User: The target is a DUF1877 family protein from Actinokineospora, and the binder is a 94-residue minibinder.

Target sequence: MELSYFRAPGDAAVLRGLADLATFPDFDGVDAKWVGVDAALDRLVALASGVAEHVIEERQVWPATAEPDGPVSAGDPWMTGPFVSEWDVRTRDALAGVSDEDLPSVAAAWMRGEELDGPADAGVWQRWVAALVGVARAARDSGESLYCSIA

Starting design: SRKRLNKMALVFLRDLINEAEGQPEKNKKLIEEIESLMQALKKMTLDELGKGVKRVGKKTVAYMIENGIDTTKVIESHKMLMKYVKSDIKAENN

The two are predicted to dock like this:
């Protein structure tokens, strides 16, 4: 299982990448090896934009069908993954707007949250946040979106 | 949210099935147990989910070790999933 946050020009590129490979394709992005749950990412984005609360709005990209209400066949995409969603543009822009000067303080404040469980080294967390912010900046500058995959 | 955790659990459990399908006759009961867990995920508590994932994960890893299969990726994925389960349990308690 791999958890990734990446940039792509749109749904067609993401879906083409899924069709071409047995595994999820290598987009420009980061892996969430030590990152906690959705609430930890909401808090990161809130810290990035200096607001009290943020909710990352996700749009389902894959599977393209509605989530089933009852039992599903073993081959149904809702039973196998991968799962892909697009993040809202305000989330992308909040992350992209973090200056290099602010990166250490944003990462340090995020590390103090109880949602995270990983290495104690502040440098590791700062580099991870800087990588995610870099992906968001590149997406904003090229008119691309941020996507999340669970594969 | 619980929806994201359910998706992570489904992907992990499907990875376990892919390993167990290396010997589908030997692992028939294990595969059935994993599939049953996948169907029940949405109705489970976080505690039940964590216990269920741990139980089938241990059985699958034991099969892999017995057959000389590298367990590194399965163990890393299990640790990641359990960190998310633990974090969501804390959020429910607050």
């Amino acid at each position: 299982m791999e958890l990734s946050y990446f940039r792509a020009p749109g749904d067609a590129a993401v879906l083409r990448g899924l069709a071409d490979l047995a595994t999820f394709p290598d987009f420009d992005g980061v892996d969430a090896k030590w990152v906690g749950v959705d609430a930890a990412l909401d808090r990161l984005v809130a810290l990035a934009s200096g607001v009290a609360e943020h909710v990352i709005e996700e749009r389902q990209v894959w599977p393209a069908t509605a989530e089933p209400d009852g039992p599903v066949s073993a081959g149904d995409p809702w039973m196998t993954g991968p799962f892909v969603s697009e993040w809202d543009v305000r989330t992308r822009d909040a992350l992209a707007g973090v200056s290099d000067e602010d990166l250490p303080s944003v990462a340090a404040a995020w590390m103090r949250g109880e949602e995270l469980d990983g290495p104690a080294d502040a440098g590791v967390w700062q580099r991870w946040v800087a990588a995610l912010v870099g992906v968001a900046r590149a997406a904003r500058d090229s008119g691309e979106s941020l996507y999340c995959s669970i594969a | 949210s619980r929806k994201r955790l359910n998706k992570m659990a489904l992907v992990f459990l499907r990875d376990l099935i892919n390993e167990a399908e290396g010997q589908p006759e030997k692992n028939k009961k294990l595969i059935e147990e994993i599939e049953s867990l996948m169907q029940a995920l949405k109705k489970m508590t976080l505690d039940e989910l964590g216990k269920g994932v741990k139980r089938v994960g241990k059985k699958t890893v034991a099969y892999m070790i017995e057959n000389g299969i590298d367990t590194t990726k399965v163990i890393e994925s299990h640790k990641m999933l359990m960190k998310y389960v633990k974090s969501d349990i804390k959020a429910e308690n607050n």

How does this design sit on the target?

Reply: Binder helix 1 lays M8, L10 and V11 across a hydrophobic patch formed by target M1, M79, F83, I150 and A151. Around it, binder R4 makes salt bridges with target D38 and E58, and binder K7 hydrogen-bonds to target Q60. Helix 2 meets the target loop from E67 to V72, while helix 4 covers the target's N-terminus. All structures and outcomes here are computed, with effects judged from interface scores rather than measured in experiments.

User: What do the binder swaps M80Y and Y84L do?

Reply: The score is about level. Y80 keeps the methionine's packing against target M1 and L3 and adds V35, while L84 only grazes target A39, where the tyrosine had no steady partner. The starting sequence remains the working design, the base for each candidate until one surpasses it.

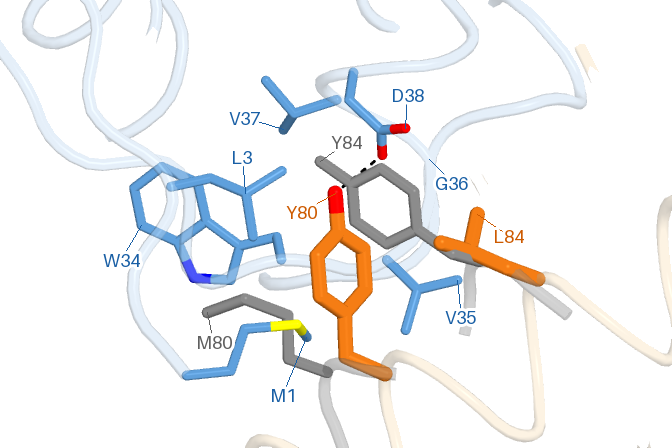
M80Y and Y84L near target M1, L3 and V35, with old side chains gray, new ones orange and target residues blue. Only one of the repeated predictions is pictured each time, with dashes for its possible hydrogen bonds; the text counts only contacts that most of the models share.

User: How about V11H with M80R?

Reply: The modelled interaction gets weaker. H11 retains target M1 and A151 but loses the valine's contact with F83 and I150. R80 leaves target M1 and L3 for a salt bridge with D31, and the binder shifts. Both swaps put polar groups on hydrophobic surfaces, so either could be responsible.

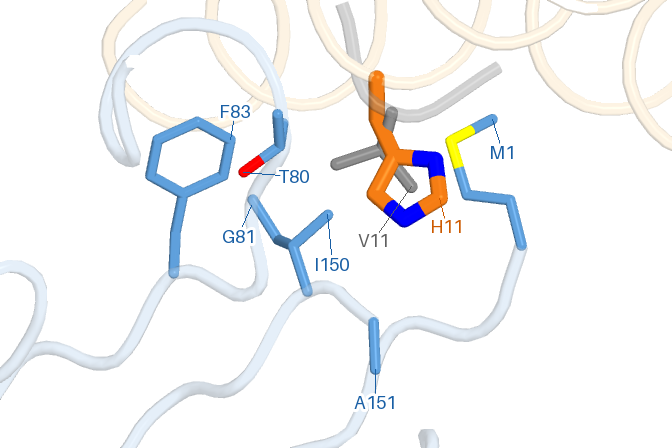
V11H beside target M1, F83, I150 and A151.

User: And S1K with S77Y?

Reply: This candidate is inferior by the score. K1 just brushes target D38, where serine had no lasting contact. Y77, like the serine it replaces, rests against target M1 and hydrogen-bonds to its backbone. The contacts don't explain the decline.

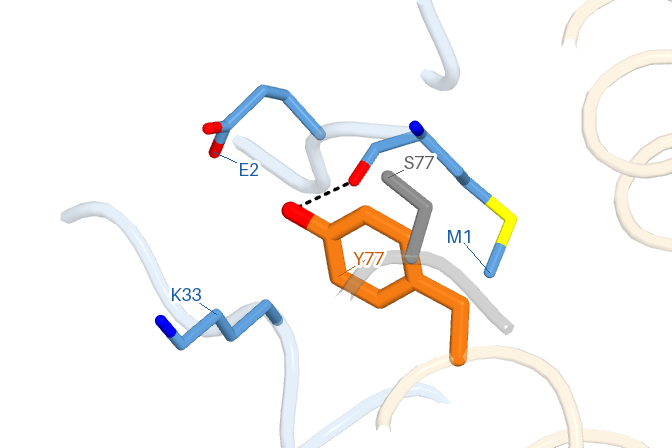
S77Y near target M1, E2 and K33.

User: What happens with F12E and Y84F?

Reply: The modelled interaction hardly changes. Binder position 12 has no steady target partner either way. F84 settles against target L3, W34, G36 and V37, while binder S77 stops packing against target M1. The added contact brings no net gain, so neither swap is kept.

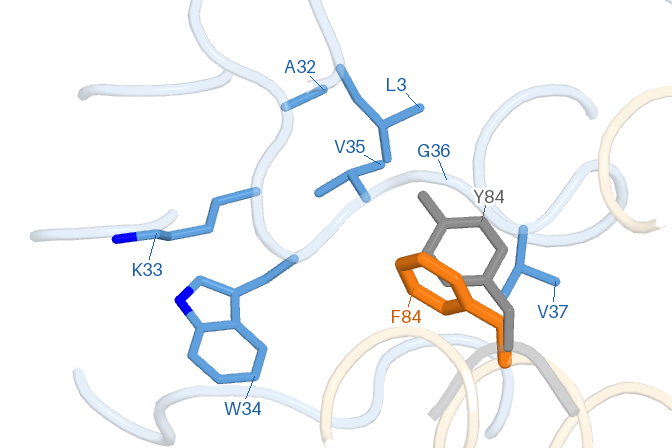
Y84F with target L3, W34, G36 and V37.

User: What about V11W plus L81V?

Reply: It is far inferior by the score. W11 reaches target T80 and G81 as well as the valine's partners, but the binder moves: its L10 loses target M79 and F83, and its D15 loses the bond to target M1. Position 81 has no steady contact before or after. Tryptophan is probably too bulky for this site.

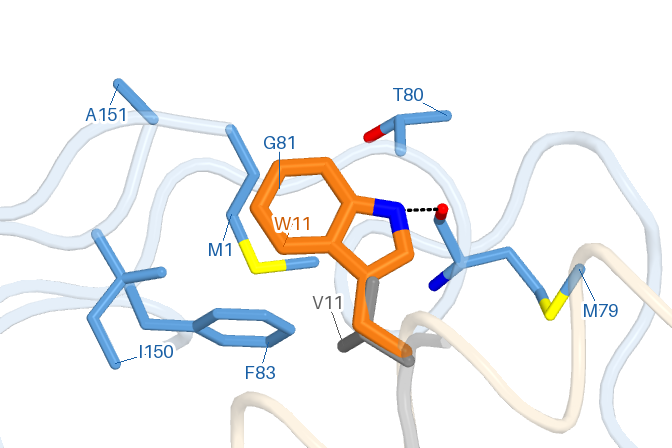
V11W among target M1, T80, F83 and I150, with the old binder laid onto the new pose.

User: And L81V alone?

Reply: The modelled interaction gets stronger, and L81V enters the working design. V81 lightly touches target M1, where leucine had no steady contact, and binder R14 gains a hydrogen bond to the backbone of target T80. That bond also appears in candidates that don't improve, so the contacts explain little. The result does point to V11W as the cause of the previous drop.

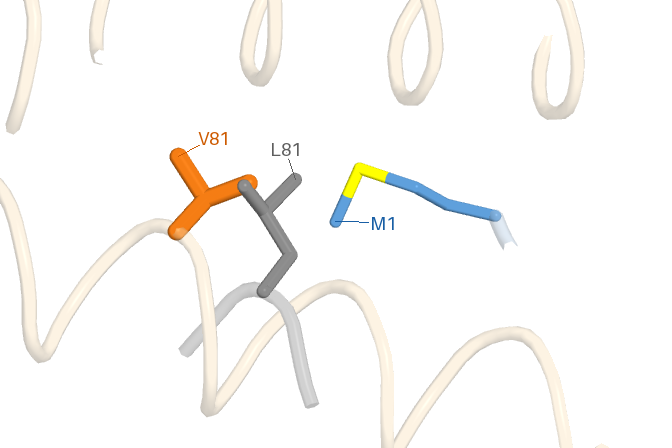
L81V next to target M1.

User: How does D15Y fare?

Reply: It scores about the same and isn't adopted. The aspartate's hydrogen bond to the backbone of target M1 gives way to tyrosine packing against that residue and bonding to the backbone of target A151, apparently an even trade.

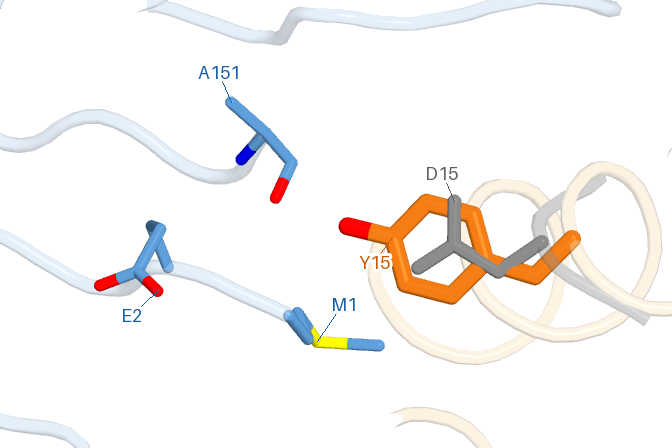
D15Y near target M1, E2 and A151.

User: What do R4Y and M8L do together?

Reply: They leave the score essentially unchanged, so the working design stands. Y4 lies against target I150, giving up the arginine's salt bridges to target D38 and E58 and its hydrogen bond to Y5. L8 keeps the methionine's partners, target M1 and I150, and adds L3. One swap may offset the other.

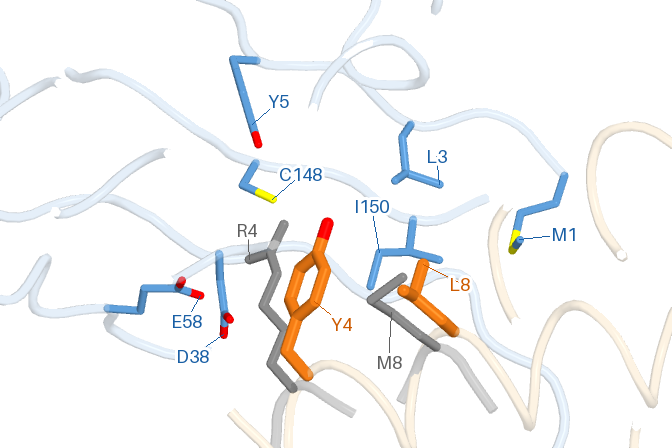
R4Y and M8L with target M1, L3, D38, E58 and I150.

User: And V11Q with D15W?

Reply: The pair weakens the modelled interaction. Q11 loses the valine's contact with target F83, and W15 replaces a backbone hydrogen bond with packing against target M1 and E2. Since position 15 tolerates tyrosine, polar glutamine in the hydrophobic patch is the likelier cause, though it isn't isolated.

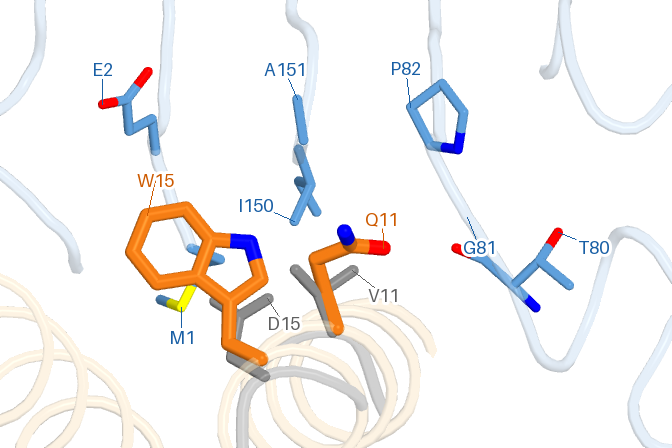
V11Q and D15W beside target M1, E2, I150 and A151.

User: What about S1V and K7Y?

Reply: By the score, this candidate is far inferior. In the working design, the S1 backbone bonds to target D38, while K7 bonds to target Q60 and lies against W78 and F83. The variant can't be placed reliably on the target, so its contacts offer no explanation.

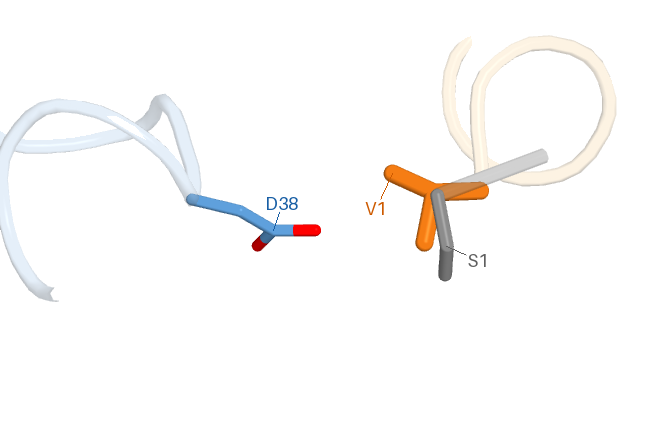
S1V near target D38, with the variant laid onto the earlier design's pose.

User: What if K7Y comes with Q39M?

Reply: The modelled interaction is weaker than the working design's. Y7 still meets target W78 and F83 but drops the bond to Q60. M39 keeps target P71 but cannot make the glutamine's bond to the backbone of target V72. Either lost hydrogen bond could matter.

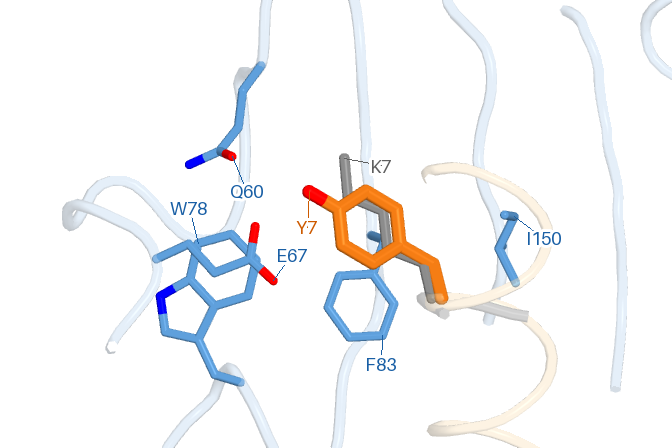
K7Y among target Q60, W78 and F83.

User: How do R4K and K43Y fare?

Reply: The candidate is superior by the score, and both swaps carry forward. K4 loses the arginine's bond to target Y5 but preserves the salt bridges with D38 and E58, and packs against target D38 and I150. Y43 hydrogen-bonds to the backbone of target G70, where lysine had no steady partner. Binder V81 also settles against target M1. The credit can't be divided between the swaps.

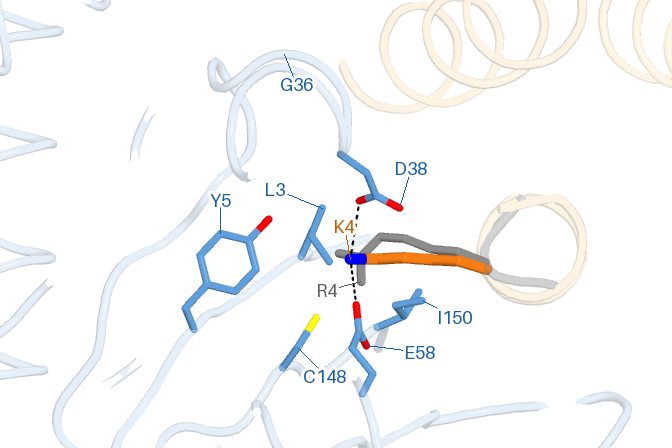
R4K with target Y5, D38, E58 and I150.

User: And M8A with R14L?

Reply: The modelled interaction gets much weaker, and no dependable pose emerges. Alanine removes most of the side chain that covered target M1 and I150, and leucine cannot supply the arginine's hydrogen bond to the backbone of target T80. Either loss is a plausible cause.

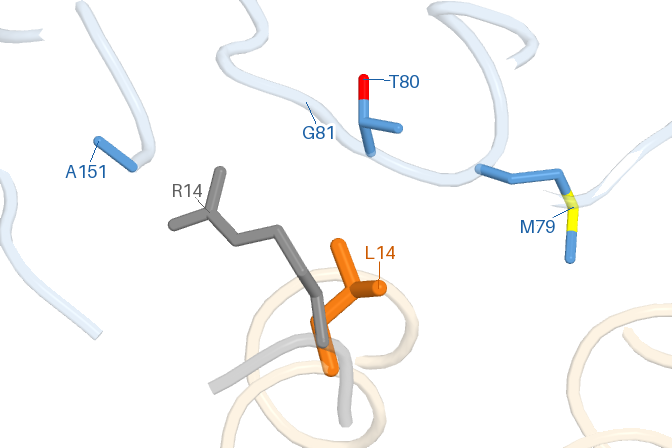
R14L near target M79, T80 and G81.

User: What does K7R do?

Reply: It roughly ties with the working design, so lysine stays. Arginine makes the same bond to target Q60 and the same contacts with W78 and F83, as might be expected of another long, positively charged side chain.

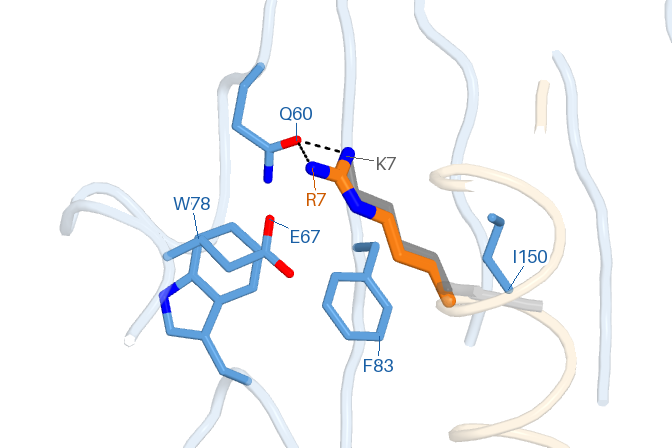
K7R beside target Q60, W78 and F83.

User: How about K4Y and E76D?

Reply: This pair is inferior by the score. Y4 touches target D38 and E58 and hydrogen-bonds to the latter, but the lysine's salt bridges are gone. The shorter D76 loses a glancing contact with target K33. Binder K73 also loses its salt bridge to target E2, and binder V81 its packing against target M1, so the cost may be spread over both helices.

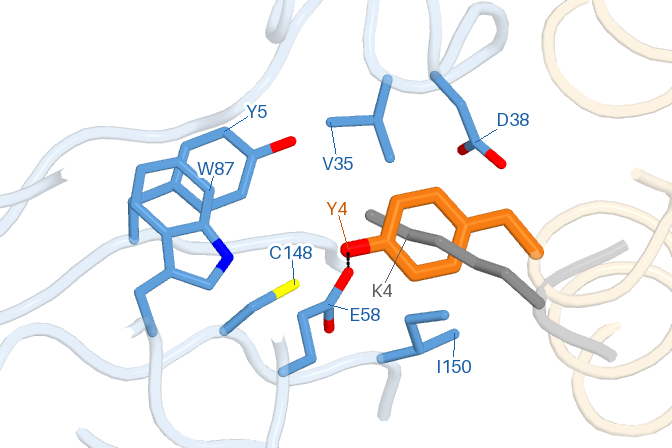
K4Y with target D38, E58 and I150.

User: And K7F with Q39Y?

Reply: A much weaker modelled interaction results. F7 spreads over target W78, G81, P82, F83 and I150 but cannot bond to Q60. Y39 exchanges the backbone bond at target V72 for packing against G70 and P71. The binder shifts, and its L10 and V11 both lose target F83, suggesting that the new rings disturb the central fit.

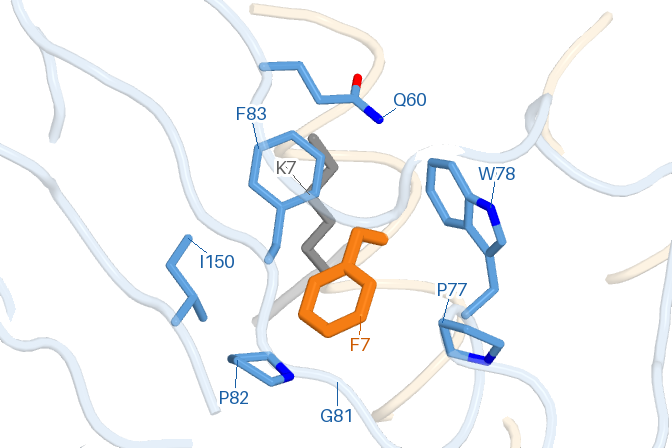
K7F among target Q60, W78, P82 and F83.

User: What happens with K7E?

Reply: The score barely moves, and the swap isn't kept. E7 retains target F83 but loses W78 and Q60, and binder K4 loses its salt bridge to target D38. Binder K3 takes over the bond to target Q60, which may compensate. A positive charge at position 7 therefore seems dispensable.

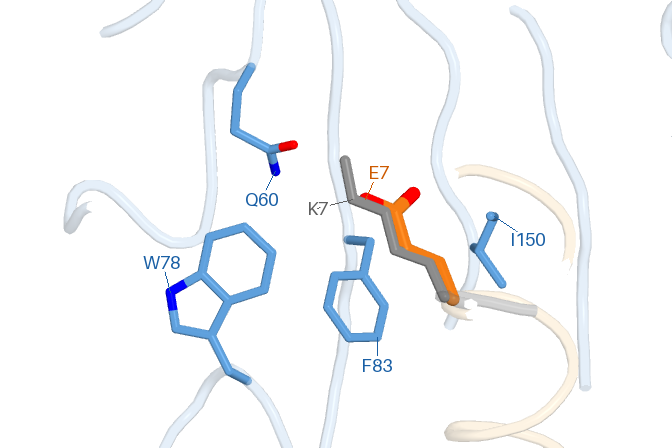
K7E near target Q60, W78 and F83.

User: What about K83A and Y84Q?

Reply: The modelled interaction gets stronger, and both join the working design. A83 gives up the lysine's contacts with target D117 and only skims V37. Q84 keeps the tyrosine's packing against target V37 and its bond to D38, and adds a bond to the D38 backbone. Target G36 passes from binder position 84 to M80. The flexible amide may suit this edge, though neither swap is isolated. The gain comes despite binder K4 losing its salt bridge to target D38 and binder D88 sitting near that like charge.

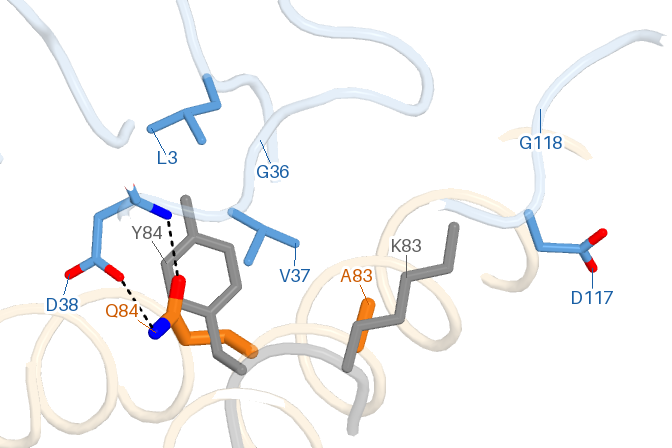
Y84Q and K83A with target G36, V37, D38 and D117.

User: Which design is best overall?

Reply: The one carrying R4K, K43Y, L81V, K83A and Y84Q. It is far superior to the start by the score, and its interface is predicted with confidence.

Final design: SRKKLNKMALVFLRDLINEAEGQPEKNKKLIEEIESLMQALKYMTLDELGKGVKRVGKKTVAYMIENGIDTTKVIESHKMVMAQVKSDIKAENN

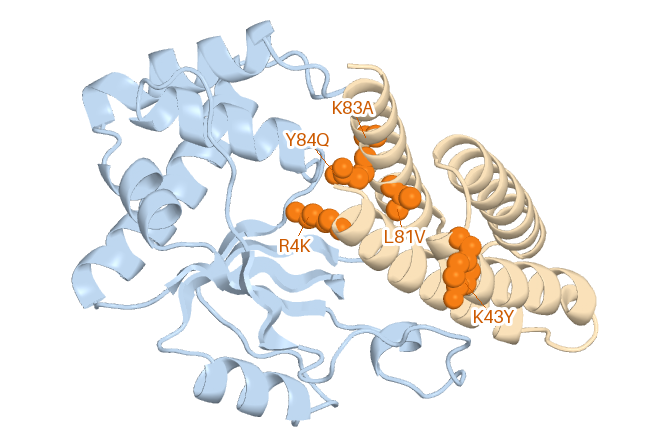
The whole final complex, with the target pale blue, the binder pale orange and side chains that differ from the start as orange spheres.

User: What does this target want from a binder?

Reply: The predictions favor moderately sized hydrophobic side chains at the center. Binder M8, L10 and V11 cover the patch around target M1, M79, F83 and I150, while binder M80 and V81 close around target M1. Valine is preferred to leucine at 81 and to tryptophan at 11.

Around that center, they favor polar partners: lysine at binder position 4 for target E58, a hydrogen-bond donor at or near 7 for target Q60, and glutamine at 84, alongside alanine at 83, for target D38. Binder Q39, K42 and Y43 bond to the target loop's backbone, at V72, P68 and D69 in the final design, and binder K73 and K90 pair with target E2 and E115.

The predictions disfavor bulky or polar residues at binder position 11, aromatic rings at 7, and trimming M8 and R14 together, although most of that evidence comes from paired swaps. Extra packing alone is a poor guide, especially when it pulls binder L10 or V11 away from target F83.